# Side-chain preferences of a nanobody against a Streptosporangiales aminotransferase

This site on an aminotransferase from Streptosporangiales poses a mixed chemical problem. A loop bearing arginine and lysine lies beside a largely nonpolar patch of proline, isoleucine and tryptophan, so a binder must accommodate charged and hydrophobic groups at close quarters.

Target sequence: MPEYPSQTPSVTVEAVGRKCPIPIIMLAARLHEVPIGAVIAVTADDPAAHADIPAWCRMKMHEFVTERPLGRGSAFHIRRMY

Starting nanobody (VHH): EVQLVESGGGLVQPGGSLTLSCAASGFTDSIWYMAWYRQAPGKKRELVAGIDDDGDALYADSVKGRFTISRDNAKNSVYLQMNSLRAEDTAVYYCAAVTYDYDDGGIETYWGQGTLVTVSS

In silico complex, binder last:
């Protein structure tokens, strides 16, 4: 059972209604809850999150996997790299 | 020289009230999140309540409806109004503050020294 590496998040951090950097602070506080190599999601609707979350991933050397649009905001998928 | 100073702890009877205060000083970055944690003897430190810079609060289930967190961003201070206190609320209460560094994405949590709350007859 891995035919494809799962992109499905094992933890989702709910941060719709929060402004940056709060969604990033919340993501970082819970990153350890997933195994290394697994995906964590954070939901956010602050327009700044579209730029700030991928930038944070680059600065901390985690993989930004994808952004999935929601009815309100997006779910941002991040792979824990260490 | 960053400091978080808690005050307002003390001895109170069950059903009583206390207000805890925490004043932050020496911070050069914005404090995005402030919180109260507590630790009873022999137990792990647990979150009691947290509040972000917009005033959005969250609470542990054990304190909902009894405790209220509030914040004064101009003074970098956070408050915890504790009502309907119970023996299980006895603990050392710690203030926490979280900063974010936009230059490197660093997140730091700062802790106070704690203030004792004792709920006893």
């Amino acid at each position: 059972m891995p035919e494809y590496p799962s992109q499905t998040p094992s933890v989702t951090v709910e941060a719709v209604g929060r402004k940056c950097p709060i969604p990033i602070i919340m993501l970082a506080a819970r990153l350890h809850e997933v195994p290394i190599g697994a995906v964590i999601a954070v939901t956010a609707d602050d327009p700044a999150a579209h730029a700030d979350i991928p930038a944070w991933c680059r600065m901390k050397m985690h993989e930004f996997v994808t952004e999935r649009p929601l009815g309100r905001g997006s779910a941002f998928h991040i792979r824990r790299m260490y | 020289e960053v400091q978080l100073v808690e005050s307002g702890g003390g001895l109170v009877q069950p059903g009583g009230s206390l207000t805890l205060s925490c004043a932050a000083s020496g911070f050069t970055d914005s404090i995005w999140y402030m919180a109260w944690y507590r630790q009873a003897p022999g137990k792990k430190r647990e979150l009691v309540a947290g509040i972000d810079d917009d005033g959005d609060a969250l609470y542990a289930d054990s304190v909902k409806g009894r405790f209220t967190i509030s914040r004064d961003n101009a003074k970098n201070s956070v408050y915890l109004q504790m009502n309907s206190l119970r023996a299980e609320d006895t603990a050392v209460y710690y203030c926490a503050a979280v900063t974010y560094d936009y230059d490197d994405g660093g997140i730091e949590t700062y802790w106070g020294q704690g203030t004792l709350v004792t709920v006893s007859s």

All structures and changes in binding described here are computed, not measured. Numbering is sequential along each chain and follows no antibody scheme.

In the starting binder, Asp52 of CDR2 forms a salt bridge with target Arg18, while Asp53 and Asp54 pair with target Lys19. Binder Trp32 in CDR1 and Val98, Tyr100, Tyr102 and Ile107 in CDR3 together cover target Pro21, Ile24, Ile25 and Trp56. Each round mutates the best design so far and is judged against it.

## Round 1: Asp54 to Asn

Changing Asp54 to Asn weakens predicted binding. The CDR2 aspartate lies against target Lys19 and pairs with its charge, whereas the variant cannot be placed reliably. Since the amide is similar in size, the lost charge is the likely cause.

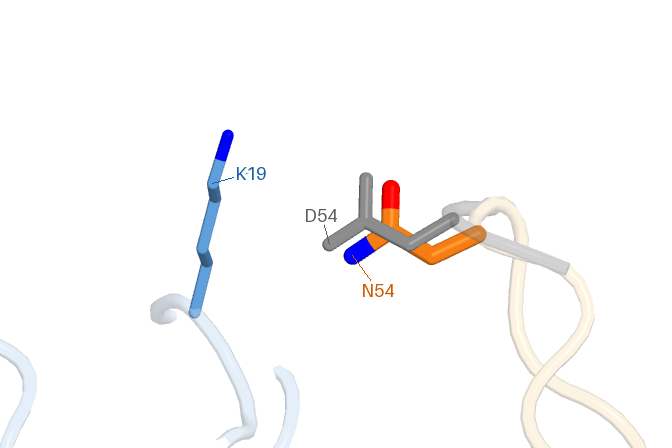
Asp54 to Asn beside target Lys19, with the old side chain gray, the new one orange and target residues blue. Dashes in these pictures mark polar contacts in a single prediction; a bond that most other predictions lack is treated as absent in the text.

## Round 2: Asp52 to Ile

In a word, the prediction for Asp52 to Ile is worse. Isoleucine cannot reproduce this CDR2 residue's salt bridge to target Arg18, which may explain why no dependable pose emerges.

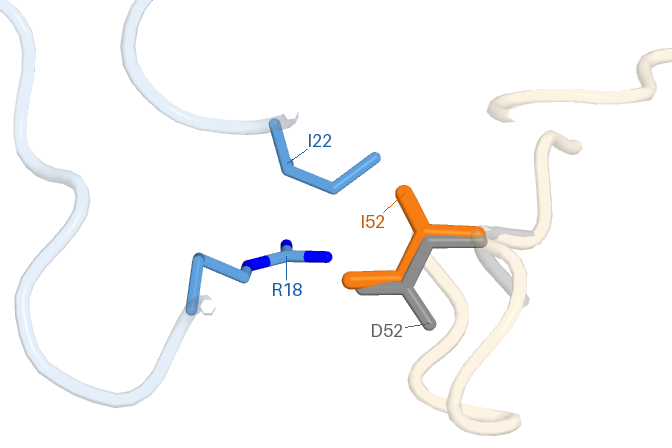
Asp52 to Ile, overlaid on the earlier pose, with target Arg18 and Ile22.

## Round 3: Gly106 to Glu

The Gly106 to Glu variant is predicted to be a much stronger binder and becomes the best design so far. The CDR3 glycine only grazes target Lys60, and the glutamate holds no persistent contact. Attraction to the lysine is plausible, but the contacts at this stage do not explain the gain.

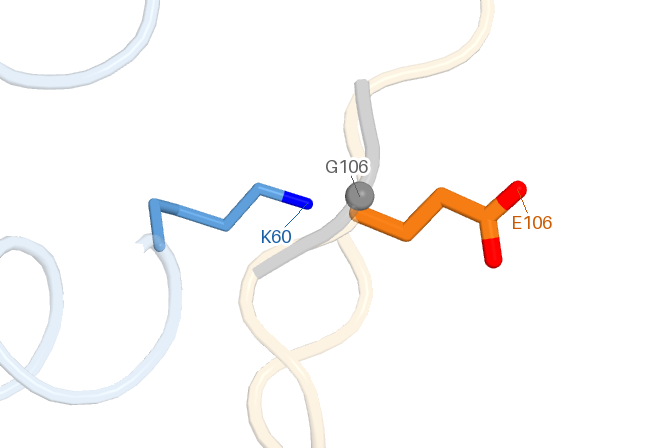
Gly106 to Glu, with target Lys60.

## Round 4: Tyr100 to Val

Following Tyr100 to Val, the nanobody is expected to bind far less tightly. The CDR3 tyrosine rests on target Pro21, Ile24 and Trp56, and the variant's placement is uncertain. Valine is hydrophobic but probably too short to span this patch.

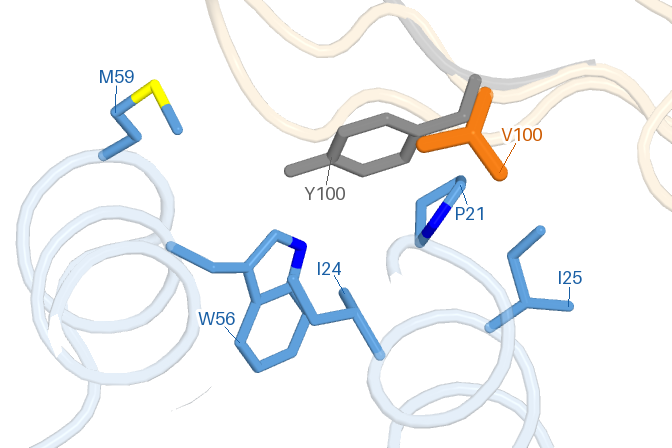
Tyr100 to Val, overlaid on the earlier pose, with target Pro21, Ile24, Ile25, Trp56 and Met59.

## Round 5: Asp103 to Trp

Mutating Asp103 to Trp greatly weakens modelled binding. The aspartate only brushes target Met59, so lost contact hardly explains the result, and the variant has no reliable pose. Added bulk or lost charge may disturb CDR3.

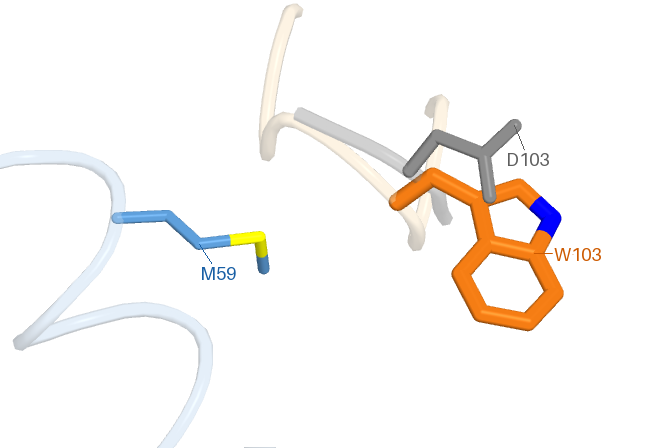
Asp103 to Trp, overlaid on the earlier pose, with target Met59.

## Round 6: Asp104 to Phe

The computed verdict on Asp104 to Phe is far worse. This CDR3 aspartate sits at the fringe of target Met59 and Lys60, and with phenylalanine the complex is poorly defined. A large nonpolar ring may be ill suited to the edge of the interface.

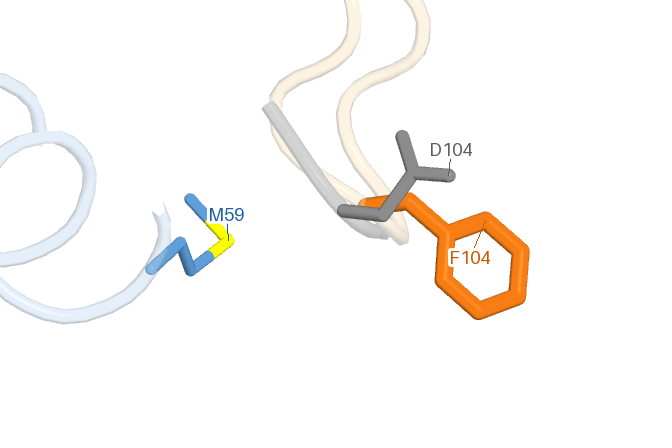
Asp104 to Phe, with target Met59.

## Round 7: Tyr100 to Arg

The Tyr100 to Arg variant is the weaker binder in the prediction. It adopts a different pose, exchanging the tyrosine's packing against target Pro21, Ile24 and Trp56 for contact and a salt bridge with target Asp52. The ion pair apparently does not repay the lost nonpolar contact.

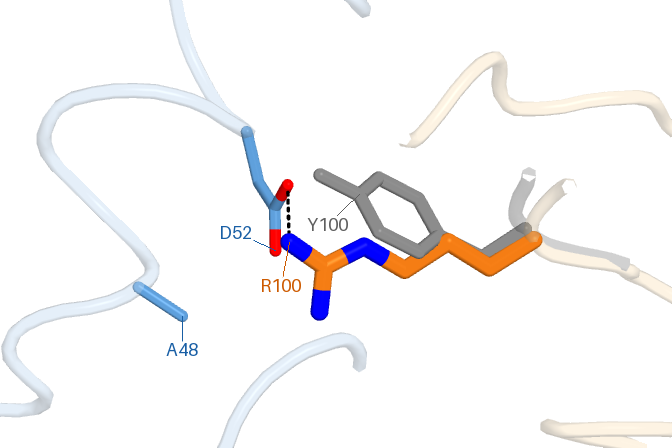
Tyr100 to Arg, with the old binder overlaid on the new pose, beside target Ala48 and Asp52.

## Round 8: Tyr102 to Glu

After Tyr102 to Glu, binding is expected to be much looser. The CDR3 tyrosine lies against target Pro21, while the variant finds no convincing pose. Aromatic rings pack well on proline, and a carboxylate is probably a poor substitute.

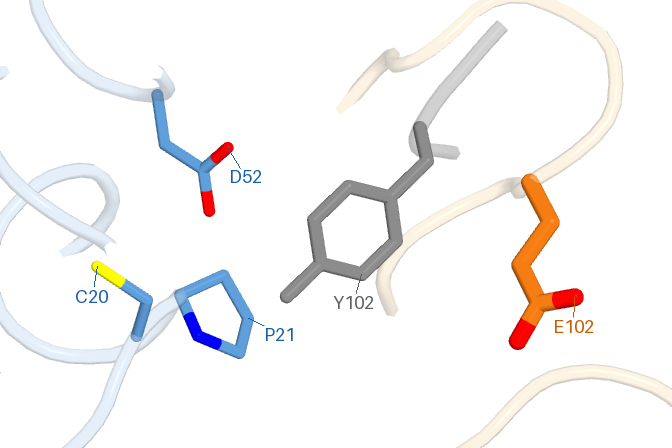
Tyr102 to Glu, overlaid on the earlier pose, with target Cys20, Pro21 and Asp52.

## Round 9: Gly105 to Leu

Changing Gly105 to Leu reduces predicted affinity. The backbone hydrogen bond from this CDR3 glycine to target Trp56 gives way to packing against target Ala55, Trp56 and Met59. That bond, or the loop shape glycine permits, seems worth more than the added packing.

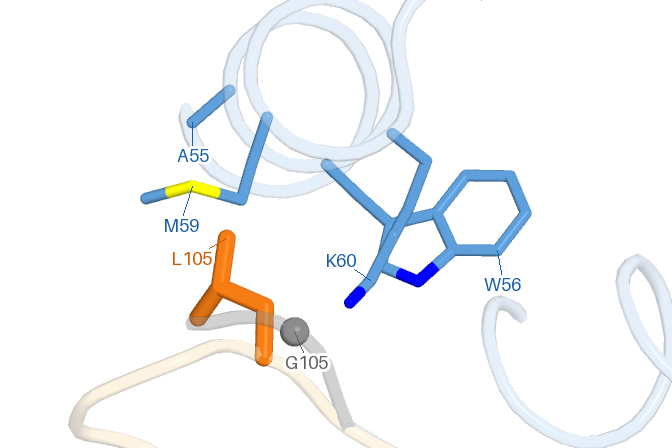
Gly105 to Leu, with target Ala55, Trp56, Met59 and Lys60.

## Round 10: Gly105 to Gln

Put briefly, Gly105 to Gln is predicted to be far worse. No trustworthy pose remains to show whether the hydrogen bond to target Trp56 survives. Both a polar and a nonpolar replacement lose, suggesting that glycine's small size or backbone freedom matters.

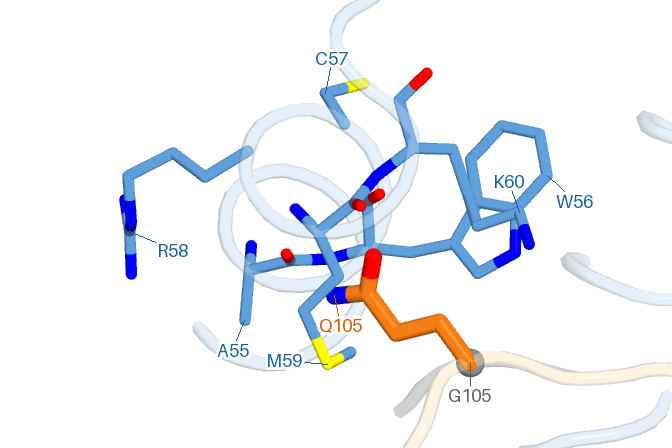
Gly105 to Gln, overlaid on the earlier pose, with target Ala55 through Lys60.

## Round 11: Tyr102 to Met

The Tyr102 to Met variant is modelled as a much weaker binder. The ring that meets target Pro21 is gone, and the binding geometry is uncertain. A flexible hydrophobic chain apparently cannot replace a flat aromatic face.

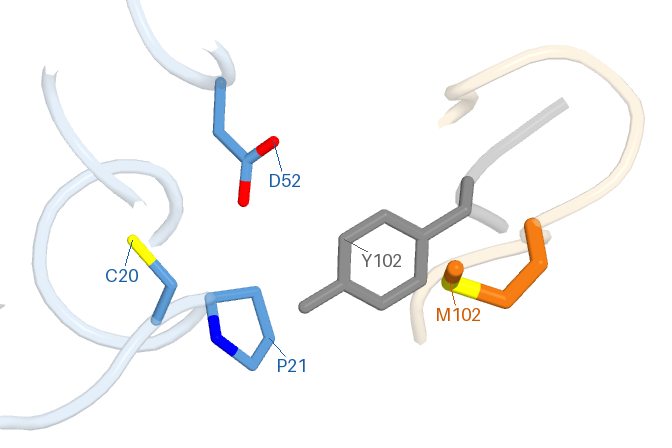
Tyr102 to Met, with target Cys20, Pro21 and Asp52.

## Round 12: Leu58 to Asp

Following Leu58 to Asp, the nanobody is expected to bind more tightly, and the mutation is carried forward with Glu106. The CDR2 leucine has no lasting target contact, whereas aspartate forms a salt bridge with target Arg18. This added charge pairing probably accounts for the gain.

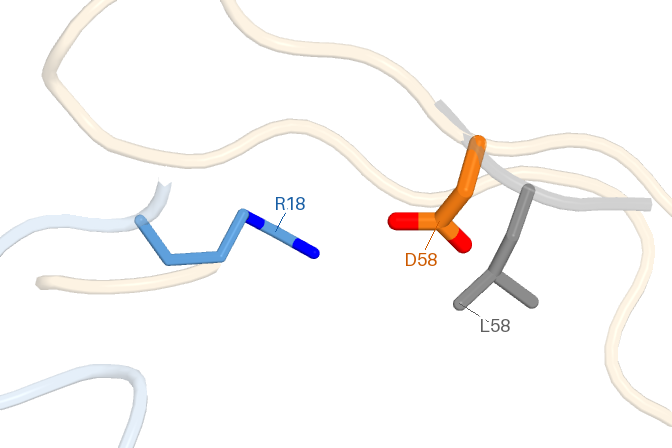
Leu58 to Asp, with target Arg18.

## Round 13: Tyr102 to Glu

Tyr102 to Glu, now made alongside binder Asp58, weakens predicted binding. The glutamate gives up the packing on target Pro21 and only skims target Met59. The penalty is smaller than in round 8, but again points to the value of the ring.

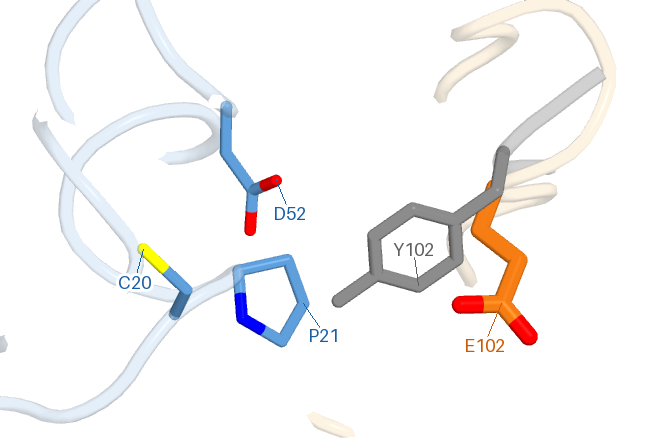
Tyr102 to Glu, with target Cys20, Pro21 and Asp52.

## Round 14: Tyr102 to Arg

For Tyr102 to Arg, the computed result is, in a word, worse. Arginine trades contact with target Pro21 for a salt bridge to target Asp52. As in round 7, reaching this acid appears not to compensate for losing a tyrosine.

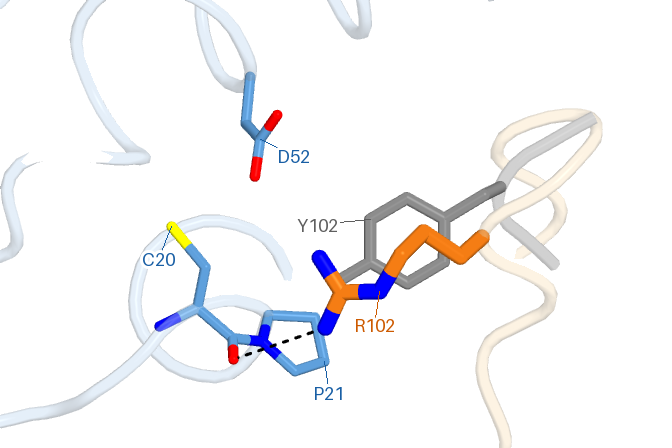
Tyr102 to Arg, with target Cys20, Pro21 and Asp52.

## Round 15: Asp56 to Trp

The Asp56 to Trp variant is by far the stronger binder in the prediction and becomes the best design so far. The CDR2 aspartate scarcely reaches target Gly17 and Arg18, while tryptophan lies against that arginine. Indole suits arginine through broad packing and cation–π attraction, either of which could contribute.

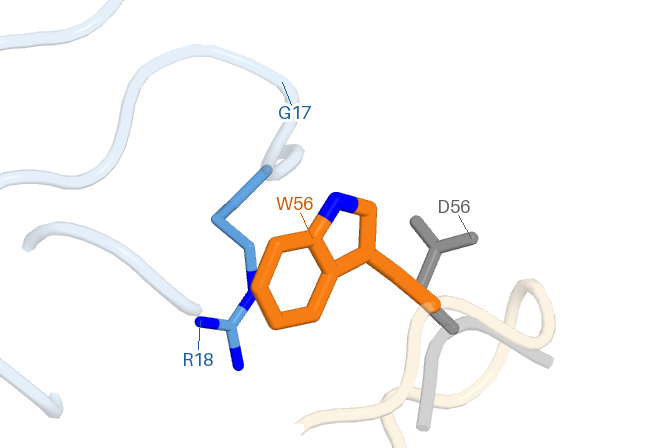
Asp56 to Trp, with target Gly17 and Arg18.

## Round 16: Tyr100 to Asn

After Tyr100 to Asn, the nanobody is expected to bind much less tightly. The ring covering target Pro21, Ile24 and Trp56 is removed, and no clear pose results. Together with valine and arginine, asparagine suggests that this position needs a large aromatic surface.

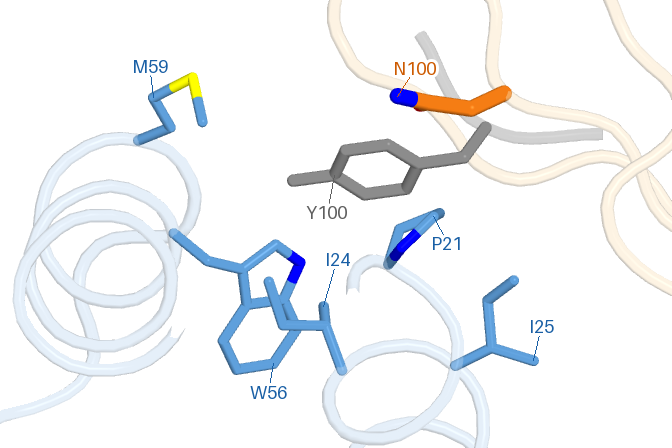
Tyr100 to Asn, overlaid on the earlier pose, with target Pro21, Ile24, Ile25, Trp56 and Met59.

## Round 17: Ile107 to Phe

Mutating Ile107 to Phe sharply weakens computed binding. This CDR3 position keeps its contact with target Ile25 and adds target Ala28 and Ala29, while binder Tyr100 also gains contact with Ile25. The broader packing does not explain the loss, although the rigid ring may strain the fit.

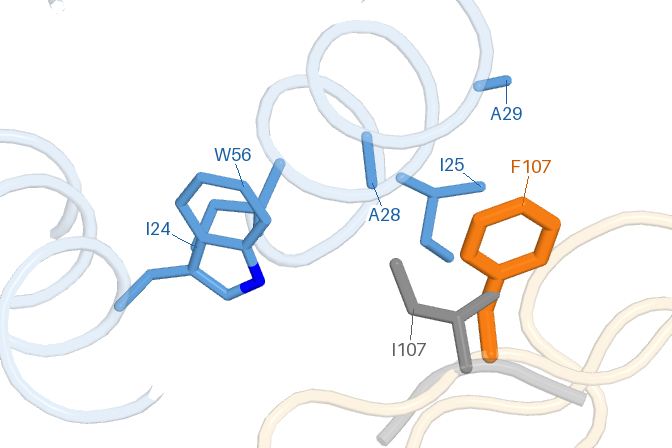
Ile107 to Phe, with target Ile24, Ile25, Ala28, Ala29 and Trp56.

## Round 18: Asp52 to Glu

In short, Asp52 to Glu is predicted to be far worse. Both acids pair with target Arg18 and touch target Ile22, and glutamate also packs against the arginine. No lost contact accounts for the result, but the longer chain may fit awkwardly.

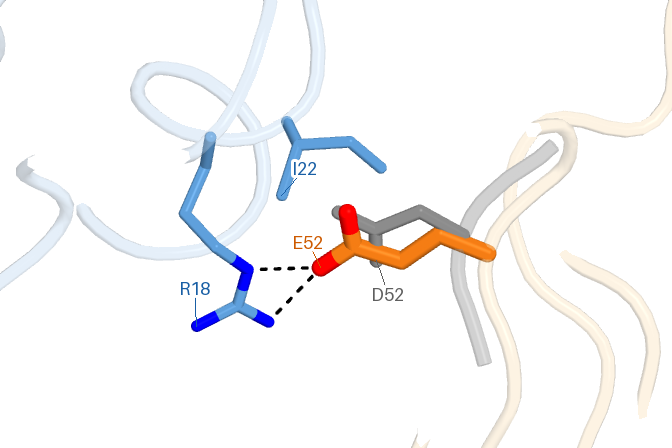
Asp52 to Glu, with target Arg18 and Ile22.

## Round 19: Asp104 to Thr

The Asp104 to Thr variant is predicted to be neither clearly stronger nor weaker, and is not carried forward. Either residue makes only glancing contact with target Met59 and Lys60. Binder Trp56 gains contact with target Gly17, and binder Ile107 with target Ile24, without evident benefit. The charge seems dispensable, so the penalty in round 6 more likely reflects bulk or hydrophobicity.

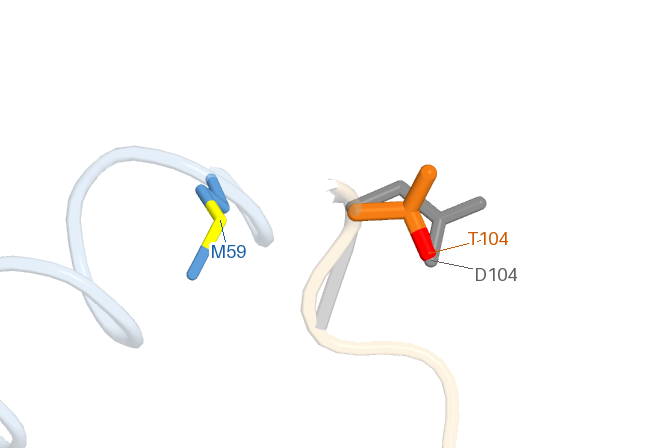
Asp104 to Thr, with target Met59.

## The design combining Gly106 to Glu, Leu58 to Asp and Asp56 to Trp

The best design overall is that of round 15, which has a confidently modelled interface and far better predicted binding than the start.

Final sequence: EVQLVESGGGLVQPGGSLTLSCAASGFTDSIWYMAWYRQAPGKKRELVAGIDDDGWADYADSVKGRFTISRDNAKNSVYLQMNSLRAEDTAVYYCAAVTYDYDDGEIETYWGQGTLVTVSS

Here binder Glu106 forms a salt bridge with target Lys60, a possible reason for its earlier benefit. Conversely, the pairings of binder Asp58 with target Arg18, and of binder Asp53 and Asp54 with target Lys19, are not among the final contacts, so their roles are less certain.

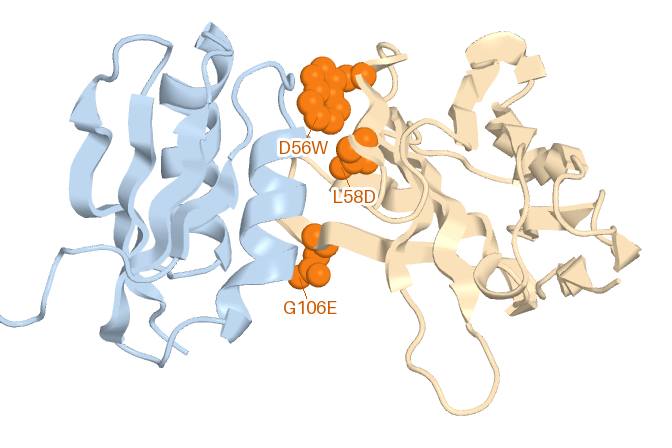
The final complex, with the target pale blue, the binder pale orange and side chains that differ from the start as orange spheres.

## What this target wants from a binder

Over the nonpolar patch, the predictions favor aromatic rings at binder positions 100 and 102, supported by binder Trp32 on target Pro21 and by the aliphatic Val98 and Ile107 on target Ile25. They also favor glycine at position 105, whose backbone bonds to target Trp56.

Around target Arg18, the preferred binder residues are aspartates at 52 and 58 and tryptophan at 56. Acids are also favored at binder positions 54 and 106, near target Lys19 and Lys60 respectively, while position 104 accepts aspartate or threonine.

The predictions argue against bulky aromatics at binder positions 103, 104 and 107, against lengthening the acid at 52, and against trading either CDR3 contact tyrosine for a smaller or charged residue, even one that gains a salt bridge.